The target is a macro domain-containing protein from Iridoviridae.

Target sequence: MITEIKGDITKVKCDYICQQNNCIAVKPHGLSLTIAREMGVCPYSRRRADGKKNLAIEEDRPPLGRILTEKSPFKDVHVICMFAQYSYGTPQSQYYYSRDETYKTREEAFKKCLYRINKRVKKDAKIAFPKYIGCGLASGDWNNYLSMIEEFAVDRDVIIVEYDK

Starting binder sequence: SMKEMLREIFKEAVKKLPKDPDHQDVLLAGDDLLEEQPGLSQEELVKAQKEGSFMLDEIFKKHFETGISVSELLNQ

The predicted pose of the binder on its target:
Amino acid sequence: MITEIKGDITKVKCDYICQQNNCIAVKPHGLSLTIAREMGVCPYSRRRADGKKNLAIEEDRPPLGRILTEKSPFKDVHVICMFAQYSYGTPQSQYYYSRDETYKTREEAFKKCLYRINKRVKKDAKIAFPKYIGCGLASGDWNNYLSMIEEFAVDRDVIIVEYDK
Amino acid sequence: SMKEMLREIFKEAVKKLPKDPDHQDVLLAGDDLLEEQPGLSQEELVKAQKEGSFMLDEIFKKHFETGISVSELLNQ
Repeated sequence: MITEIKGDITKVKCDYICQQNNCIAVKPHGLSLTIAREMGVCPYSRRRADGKKNLAIEEDRPPLGRILTEKSPFKDVHVICMFAQYSYGTPQSQYYYSRDETYKTREEAFKKCLYRINKRVKKDAKIAFPKYIGCGLASGDWNNYLSMIEEFAVDRDVIIVEYDK
Repeated sequence: SMKEMLREIFKEAVKKLPKDPDHQDVLLAGDDLLEEQPGLSQEELVKAQKEGSFMLDEIFKKHFETGISVSELLNQ
């Protein structure tokens, strides 16, 4: 079942909050920066920089489709970091870092993240997703991402949170 | 127009970065400046971020093909 609400995802009463993160950056941005500040969870801070660029050394890049789940030190909620894009921006903009990335491989990685959540998180957990996950700078198609979340939510309690500023 | 707004935002972003910043730095700085625009709904912001990313993709592709700086390409 999916419930859609407006608000601040960092303040929603739930067991898990999801975010989409890339595999190569060492700096958070947008929602991931907000989650770092408000929730104390930041997968980018674990990565060692390769020089002065916003680029992790290759050894510190999580595999595409992997998740990282961490409990917030500030609130009684977990953050699920979904590594469903390799690079930041559009797939075309990342020829320098990865020529093989496409919108389709990102959607496939998102499905793999959902599969891992399904295996690791108990069925009665309340899980929140930000509306338009994967669609901002990453430029994904929300219809496709919503369709994948709907399939995931057939036997789960899911909240979609639209930012209300 | 949206395209004119995005071009001005990225020009401003480049001014705040070291000379000849890479695509990632310009994208992130531009996204910050875009989020500061009053009156944009979340849907409008997502659309502008997507369009800005596509525009900047073309500029960076040309930068890598020709060696012309990103700053100069944004001024064209």

All structures and binding effects described here are computed predictions, and none has been measured.

## Step 1: Position 46

Problem. Val46, in the binder's third helix, rests against target Tyr132 and Cys135. Could V46I boost predicted affinity?

Solution. Yes, it likely boosts binding greatly, and the variant becomes the current lead. Ile46 keeps both contacts and adds target Gly136, although binder Leu27 loses touch with target Tyr88. The extra carbon probably fills space against this loop.

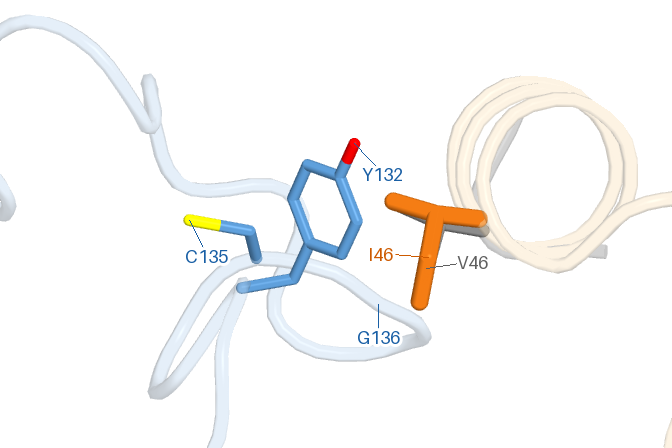
V46I beside target Tyr132, Cys135 and Gly136, with the old side chain gray, the new one orange and target residues blue. Only one of the repeated predictions is pictured each time, with dashes for its possible hydrogen bonds; a bond that most other predictions lack is treated as absent in the text.

## Step 2: Position 22

Problem. Asp22, in a binder loop, forms a salt bridge with target Lys53. Would you expect D22E to help the binder engage?

Solution. No, it should hinder engagement severely. No reliable bound arrangement emerges. The charge is unchanged, so the salt bridge may depend on aspartate's shorter reach, or the loop on its shape.

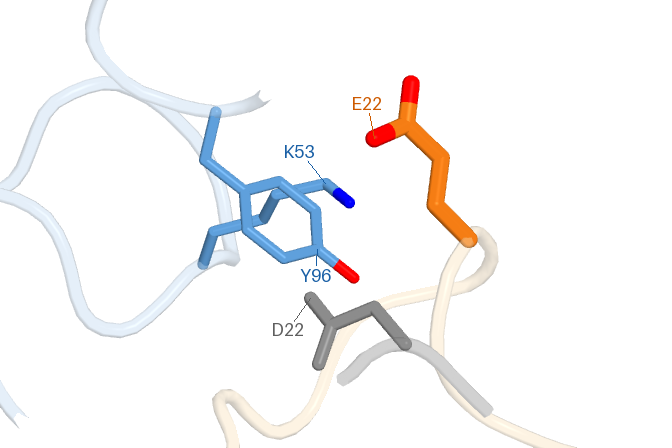
D22E overlaid on the lead's pose, near target Lys53 and Tyr96.

## Step 3: Position 31

Problem. Asp31, in the binder's second helix, hydrogen-bonds to target His29 and lies against Leu137. Should D31E be considered a downgrade?

Solution. No, it is predicted to be a lateral move, and Asp31 stays. Glu31 touches both target residues without the hydrogen bond, suggesting that this bond is dispensable.

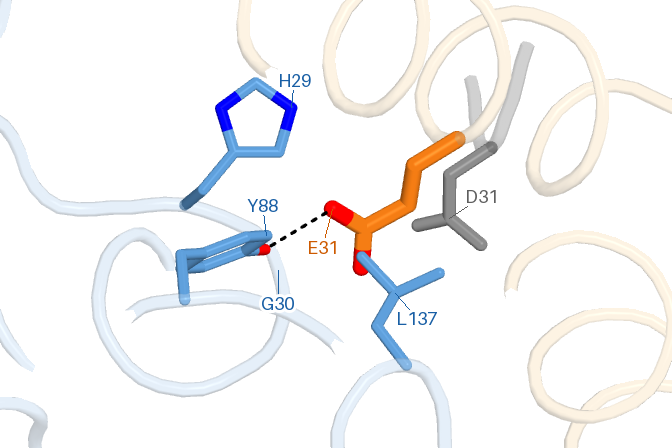
D31E with target His29, Gly30, Tyr88 and Leu137.

## Step 4: Position 27

Problem. Binder Leu27, in the second helix, meets target Leu137. Gain, loss or no change from L27I?

Solution. A large predicted loss. Ile27 still touches Leu137, so the contacts do not explain it. Branching next to the backbone may suit this helical site poorly.

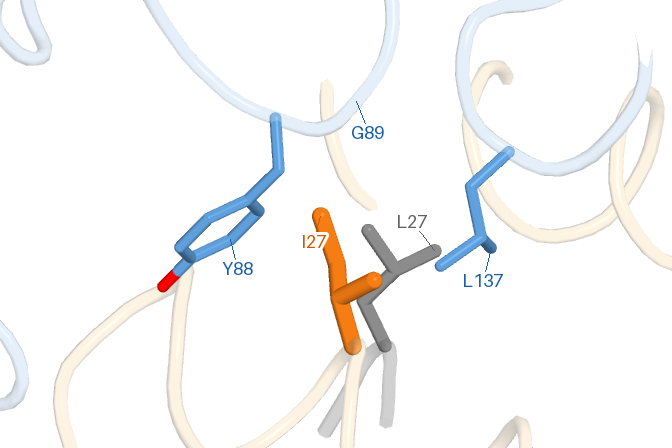
L27I with target Tyr88, Gly89 and Leu137.

## Step 5: Position 43

Problem. Glu43, in the binder's third helix, only grazes target Tyr132. Would E43Q hurt how the binder sticks?

Solution. Yes, it is predicted to hurt badly, leaving the binder's placement uncertain. So faint a contact cannot explain this, but the negative charge may matter, perhaps through attraction to nearby target Lys131.

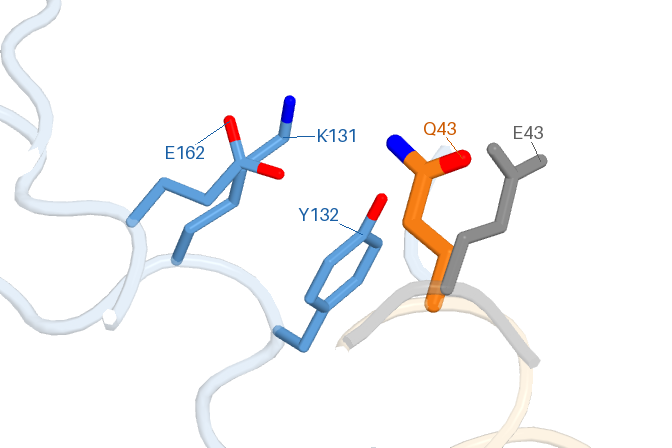
E43Q overlaid on the lead's pose, near target Lys131, Tyr132 and Glu162.

## Step 6: Position 42

Problem. Gln42, in the binder's third helix, lies against target Tyr132 and Tyr163 and hydrogen-bonds to the latter's backbone. Could Q42N strengthen predicted binding?

Solution. No, it likely weakens binding sharply, and no dependable complex is modelled. Asparagine offers the same amide on a side chain one carbon shorter, probably too short to reach the target's strand.

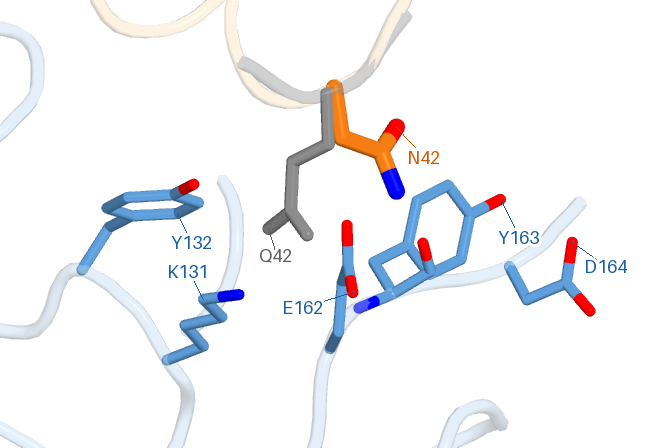
Q42N overlaid on the lead's pose, near target Lys131, Tyr132, Glu162 and Tyr163.

## Step 7: Positions 54 and 60

Problem. In the binder's third helix, Phe54 sits against target Thr90 and Ser139, while Phe60 brushes target Tyr96. Would you expect F54Y/F60D to help engagement?

Solution. No, it should hinder engagement. Tyr54 keeps both contacts, while Asp60 has no lasting partner. Binder Gln24 gains a hydrogen bond to target Ser93, and binder Asp32 loses one to target His29. Either the added hydroxyl or the exchange of a ring for a charge could be responsible.

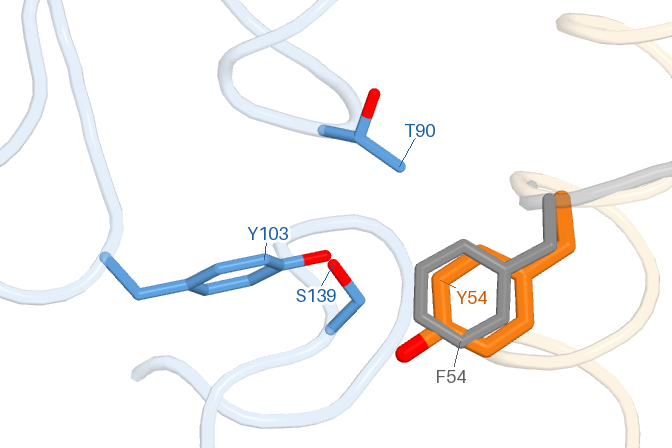
F54Y with target Thr90, Tyr103 and Ser139.

## Step 8: Position 54

Problem. The current lead still has Phe54 against target Thr90 and Ser139. Is the F54N variant a downgrade?

Solution. Yes, a steep predicted downgrade, with no trustworthy docking position. A small polar amide probably cannot replace the broad surface that the ring lays across these target loops.

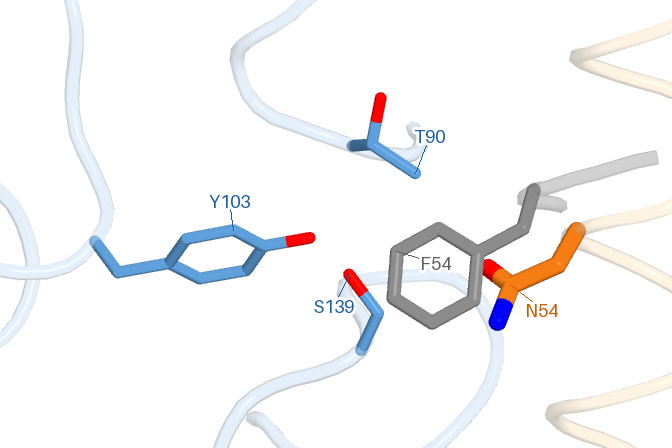
F54N overlaid on the lead's pose, near target Thr90, Tyr103 and Ser139.

## Step 9: Positions 35 and 42

Problem. Binder Glu35, in the second helix, skims target Lys165, and binder Gln42 contacts target Tyr132 and Tyr163. Gain, loss or no change from E35D/Q42N?

Solution. A large predicted loss, with the binding geometry unresolved. Q42N alone does the same, so this step says little about E35D beyond its failure to compensate.

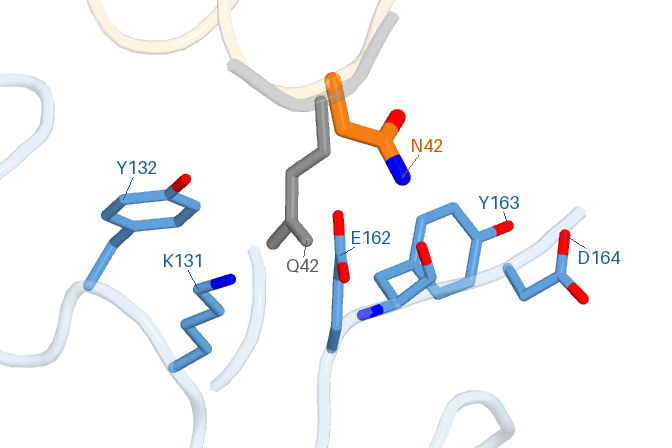
Q42N overlaid on the lead's pose, with target Tyr132, Glu162, Tyr163 and Asp164.

## Step 10: Position 24

Problem. Gln24, in the binder's second helix, touches target Asn54 and Tyr88 and hydrogen-bonds to the tyrosine. Would Q24E hurt binding?

Solution. No, it should actually help, and the variant becomes the current lead. Glu24 retains only the packing against Tyr88, and binder Asp32 loses its hydrogen bond to target His29. These contacts leave the improvement unexplained.

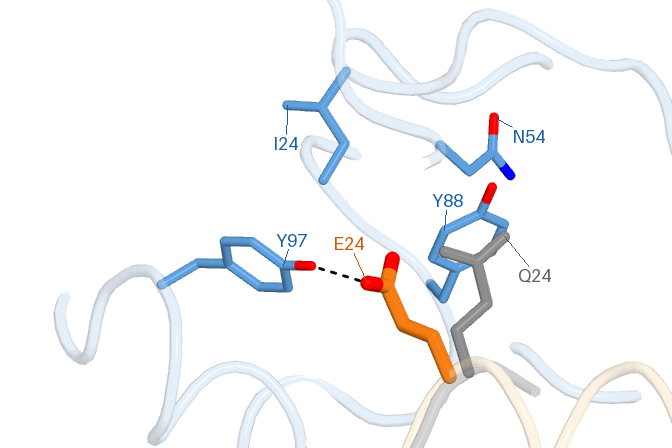
Q24E with target Asn54, Tyr88 and Tyr97.

## Step 11: Position 31

Problem. Binder Asp31 hydrogen-bonds to target His29 and touches Leu137. Could D31H raise predicted affinity?

Solution. No, it likely lowers it. His31 touches both residues without the hydrogen bond. Binder Asp32 regains its bond to His29, while binder Gln49 loses contact with Leu137. Since glutamate also drops the bond at no apparent cost, the missing charge or the ring's bulk is the likelier cause.

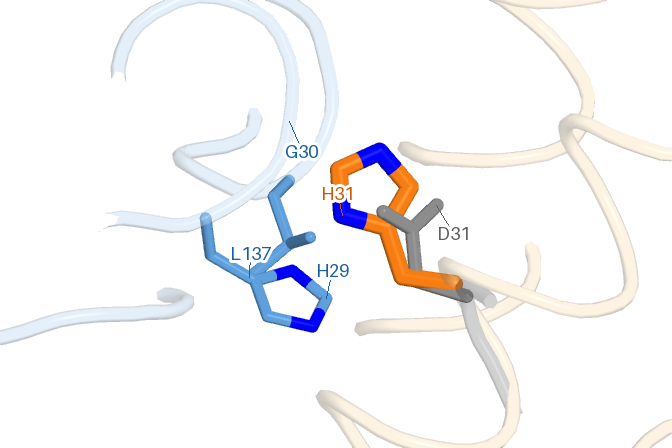
D31H with target His29, Gly30 and Leu137.

## Step 12: Position 49

Problem. Gln49, in the binder's third helix, lies along target Gly136 and Leu137. Would you expect Q49L to aid engagement?

Solution. No, it should hinder it. Leu49 keeps both contacts and binder Asp32 regains its hydrogen bond to target His29, so the contacts offer no clear cause. An unbranched, polar side chain may better suit the backbone of this loop.

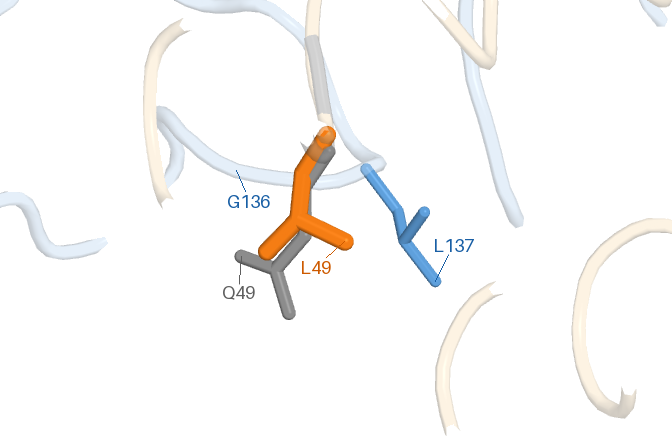
Q49L with target Gly136 and Leu137.

## Step 13: Positions 28 and 32

Problem. In the binder's second helix, Leu28 leans on target His29, which Asp32 only just reaches. Should L28M/D32T count as a downgrade?

Solution. No, it is a predicted upgrade, and both substitutions enter the current lead. Met28 spans target His29, Tyr88 and Leu137, while Thr32 remains marginal. Methionine's flexible reach plausibly improves packing, but neither substitution is tried alone, so the credit cannot be assigned.

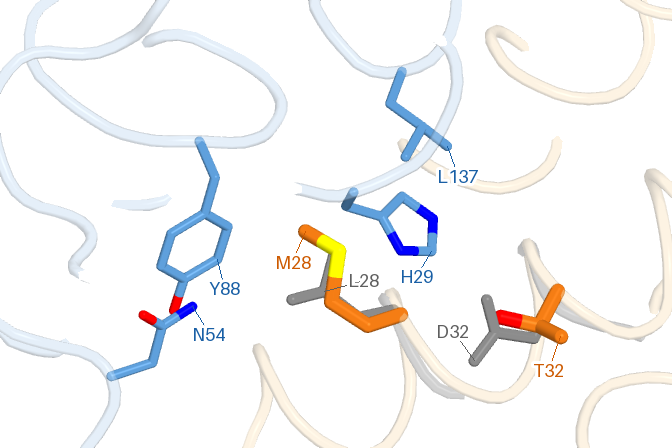
L28M/D32T with target His29, Asn54, Tyr88 and Leu137.

## Step 14: Position 24

Problem. In the current lead, binder Glu24 touches target Asn54 and Tyr88 and hydrogen-bonds to the asparagine. Gain, loss or no change from E24A?

Solution. Essentially no predicted change, so Glu24 stays. Ala24 touches only Tyr88, which suggests that neither the charge nor the hydrogen bond is needed.

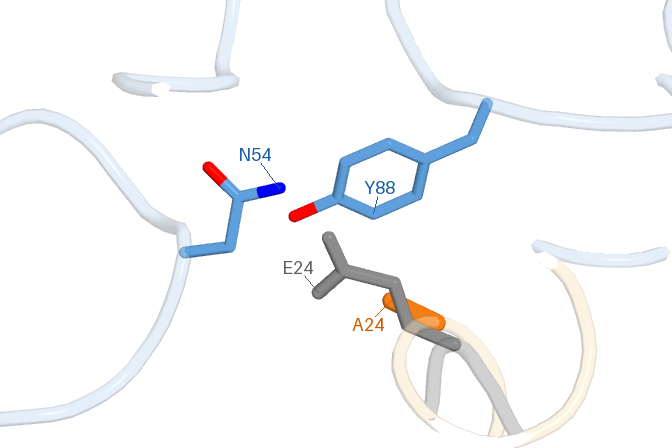
E24A with target Asn54 and Tyr88.

## Step 15: Position 24

Problem. Binder Glu24 still rests on target Tyr88 and bonds to Asn54. Would E24I hurt binding?

Solution. No, it likely has no real effect, and the lead is unchanged. Ile24 touches both residues, and its backbone hydrogen-bonds to Tyr88. Binder His23 also gains packing and a hydrogen bond with Tyr88, while binder Gln42 loses its bond to the backbone of target Lys131 and its contact with Glu162. These shifts may cancel out.

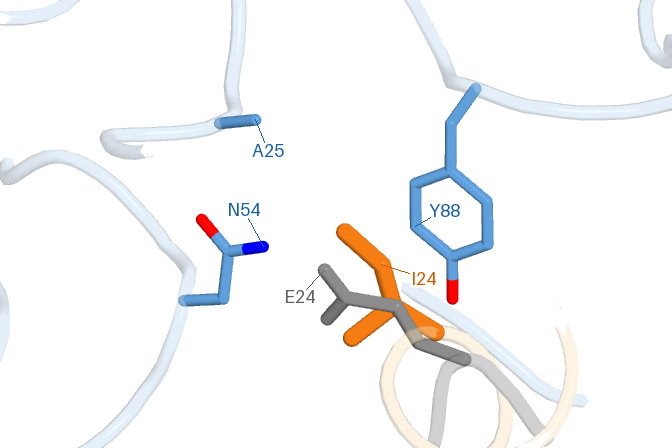
E24I with target Ala25, Asn54 and Tyr88.

## Step 16: Position 50

Problem. Lys50, in the binder's third helix, touches target Ser139 and hydrogen-bonds to the backbone of Gly140. Could K50E boost predicted affinity?

Solution. No, binding likely stays level, and Lys50 is kept. Glu50 still touches Ser139 and trades the Gly140 bond for one between its own backbone and that of target Gly136. Binder Ser53 gains contact with target Leu137, while binder Ile46 loses target Cys135. The sign of the charge seems to matter little here.

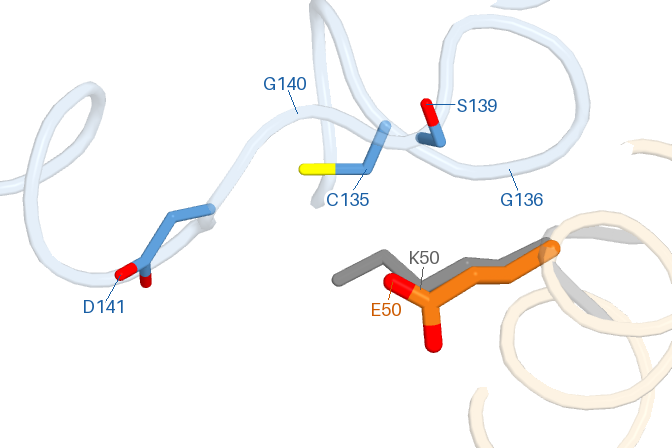
K50E with target Gly136, Ser139, Gly140 and Asp141.

## What the predictions favor

The best design comes from step 13 and carries Q24E/L28M/D32T/V46I. It is predicted to bind far better than the starting binder, with a confidently modelled interface.

Final sequence: SMKEMLREIFKEAVKKLPKDPDHEDVLMAGDTLLEEQPGLSQEELIKAQKEGSFMLDEIFKKHFETGISVSELLNQ

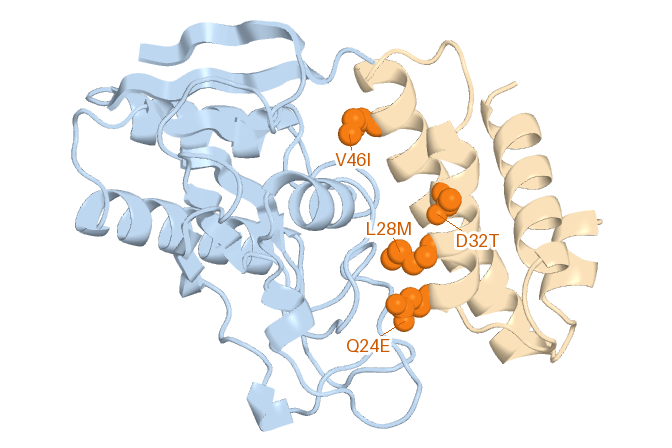
The final complex, with the target pale blue, the binder pale orange and the side chains that differ from the start as orange spheres.

The predictions favor close nonpolar packing against the target's loops. On the binder, that means isoleucine at 46 against target Tyr132, Cys135 and Gly136, leucine at 27 against Tyr88 and Leu137, and phenylalanine at 54 against Thr90 and Ser139. Methionine at 28, reaching target His29, Tyr88 and Leu137, is favored together with threonine at 32.

Among the binder's polar positions, they favor aspartate at 22 for target Lys53, glutamine at 42 for the backbone of target Lys131 and Tyr163, and glutamine at 49 along target Gly136 and Leu137. Glutamate is preferred at 43, and either acidic residue at 31. Position 24 accepts glutamate, alanine or isoleucine, and 50 accepts either charge. Binder Ser53, Asp57, His23 and Phe64 also contact the target, but their preferences are untested.

The predictions argue against lengthening Asp22, shortening Gln42, neutralizing Glu43 or making position 54 small and polar. They also disfavor isoleucine at 27, histidine at 31, leucine at 49 and the F54Y/F60D pair.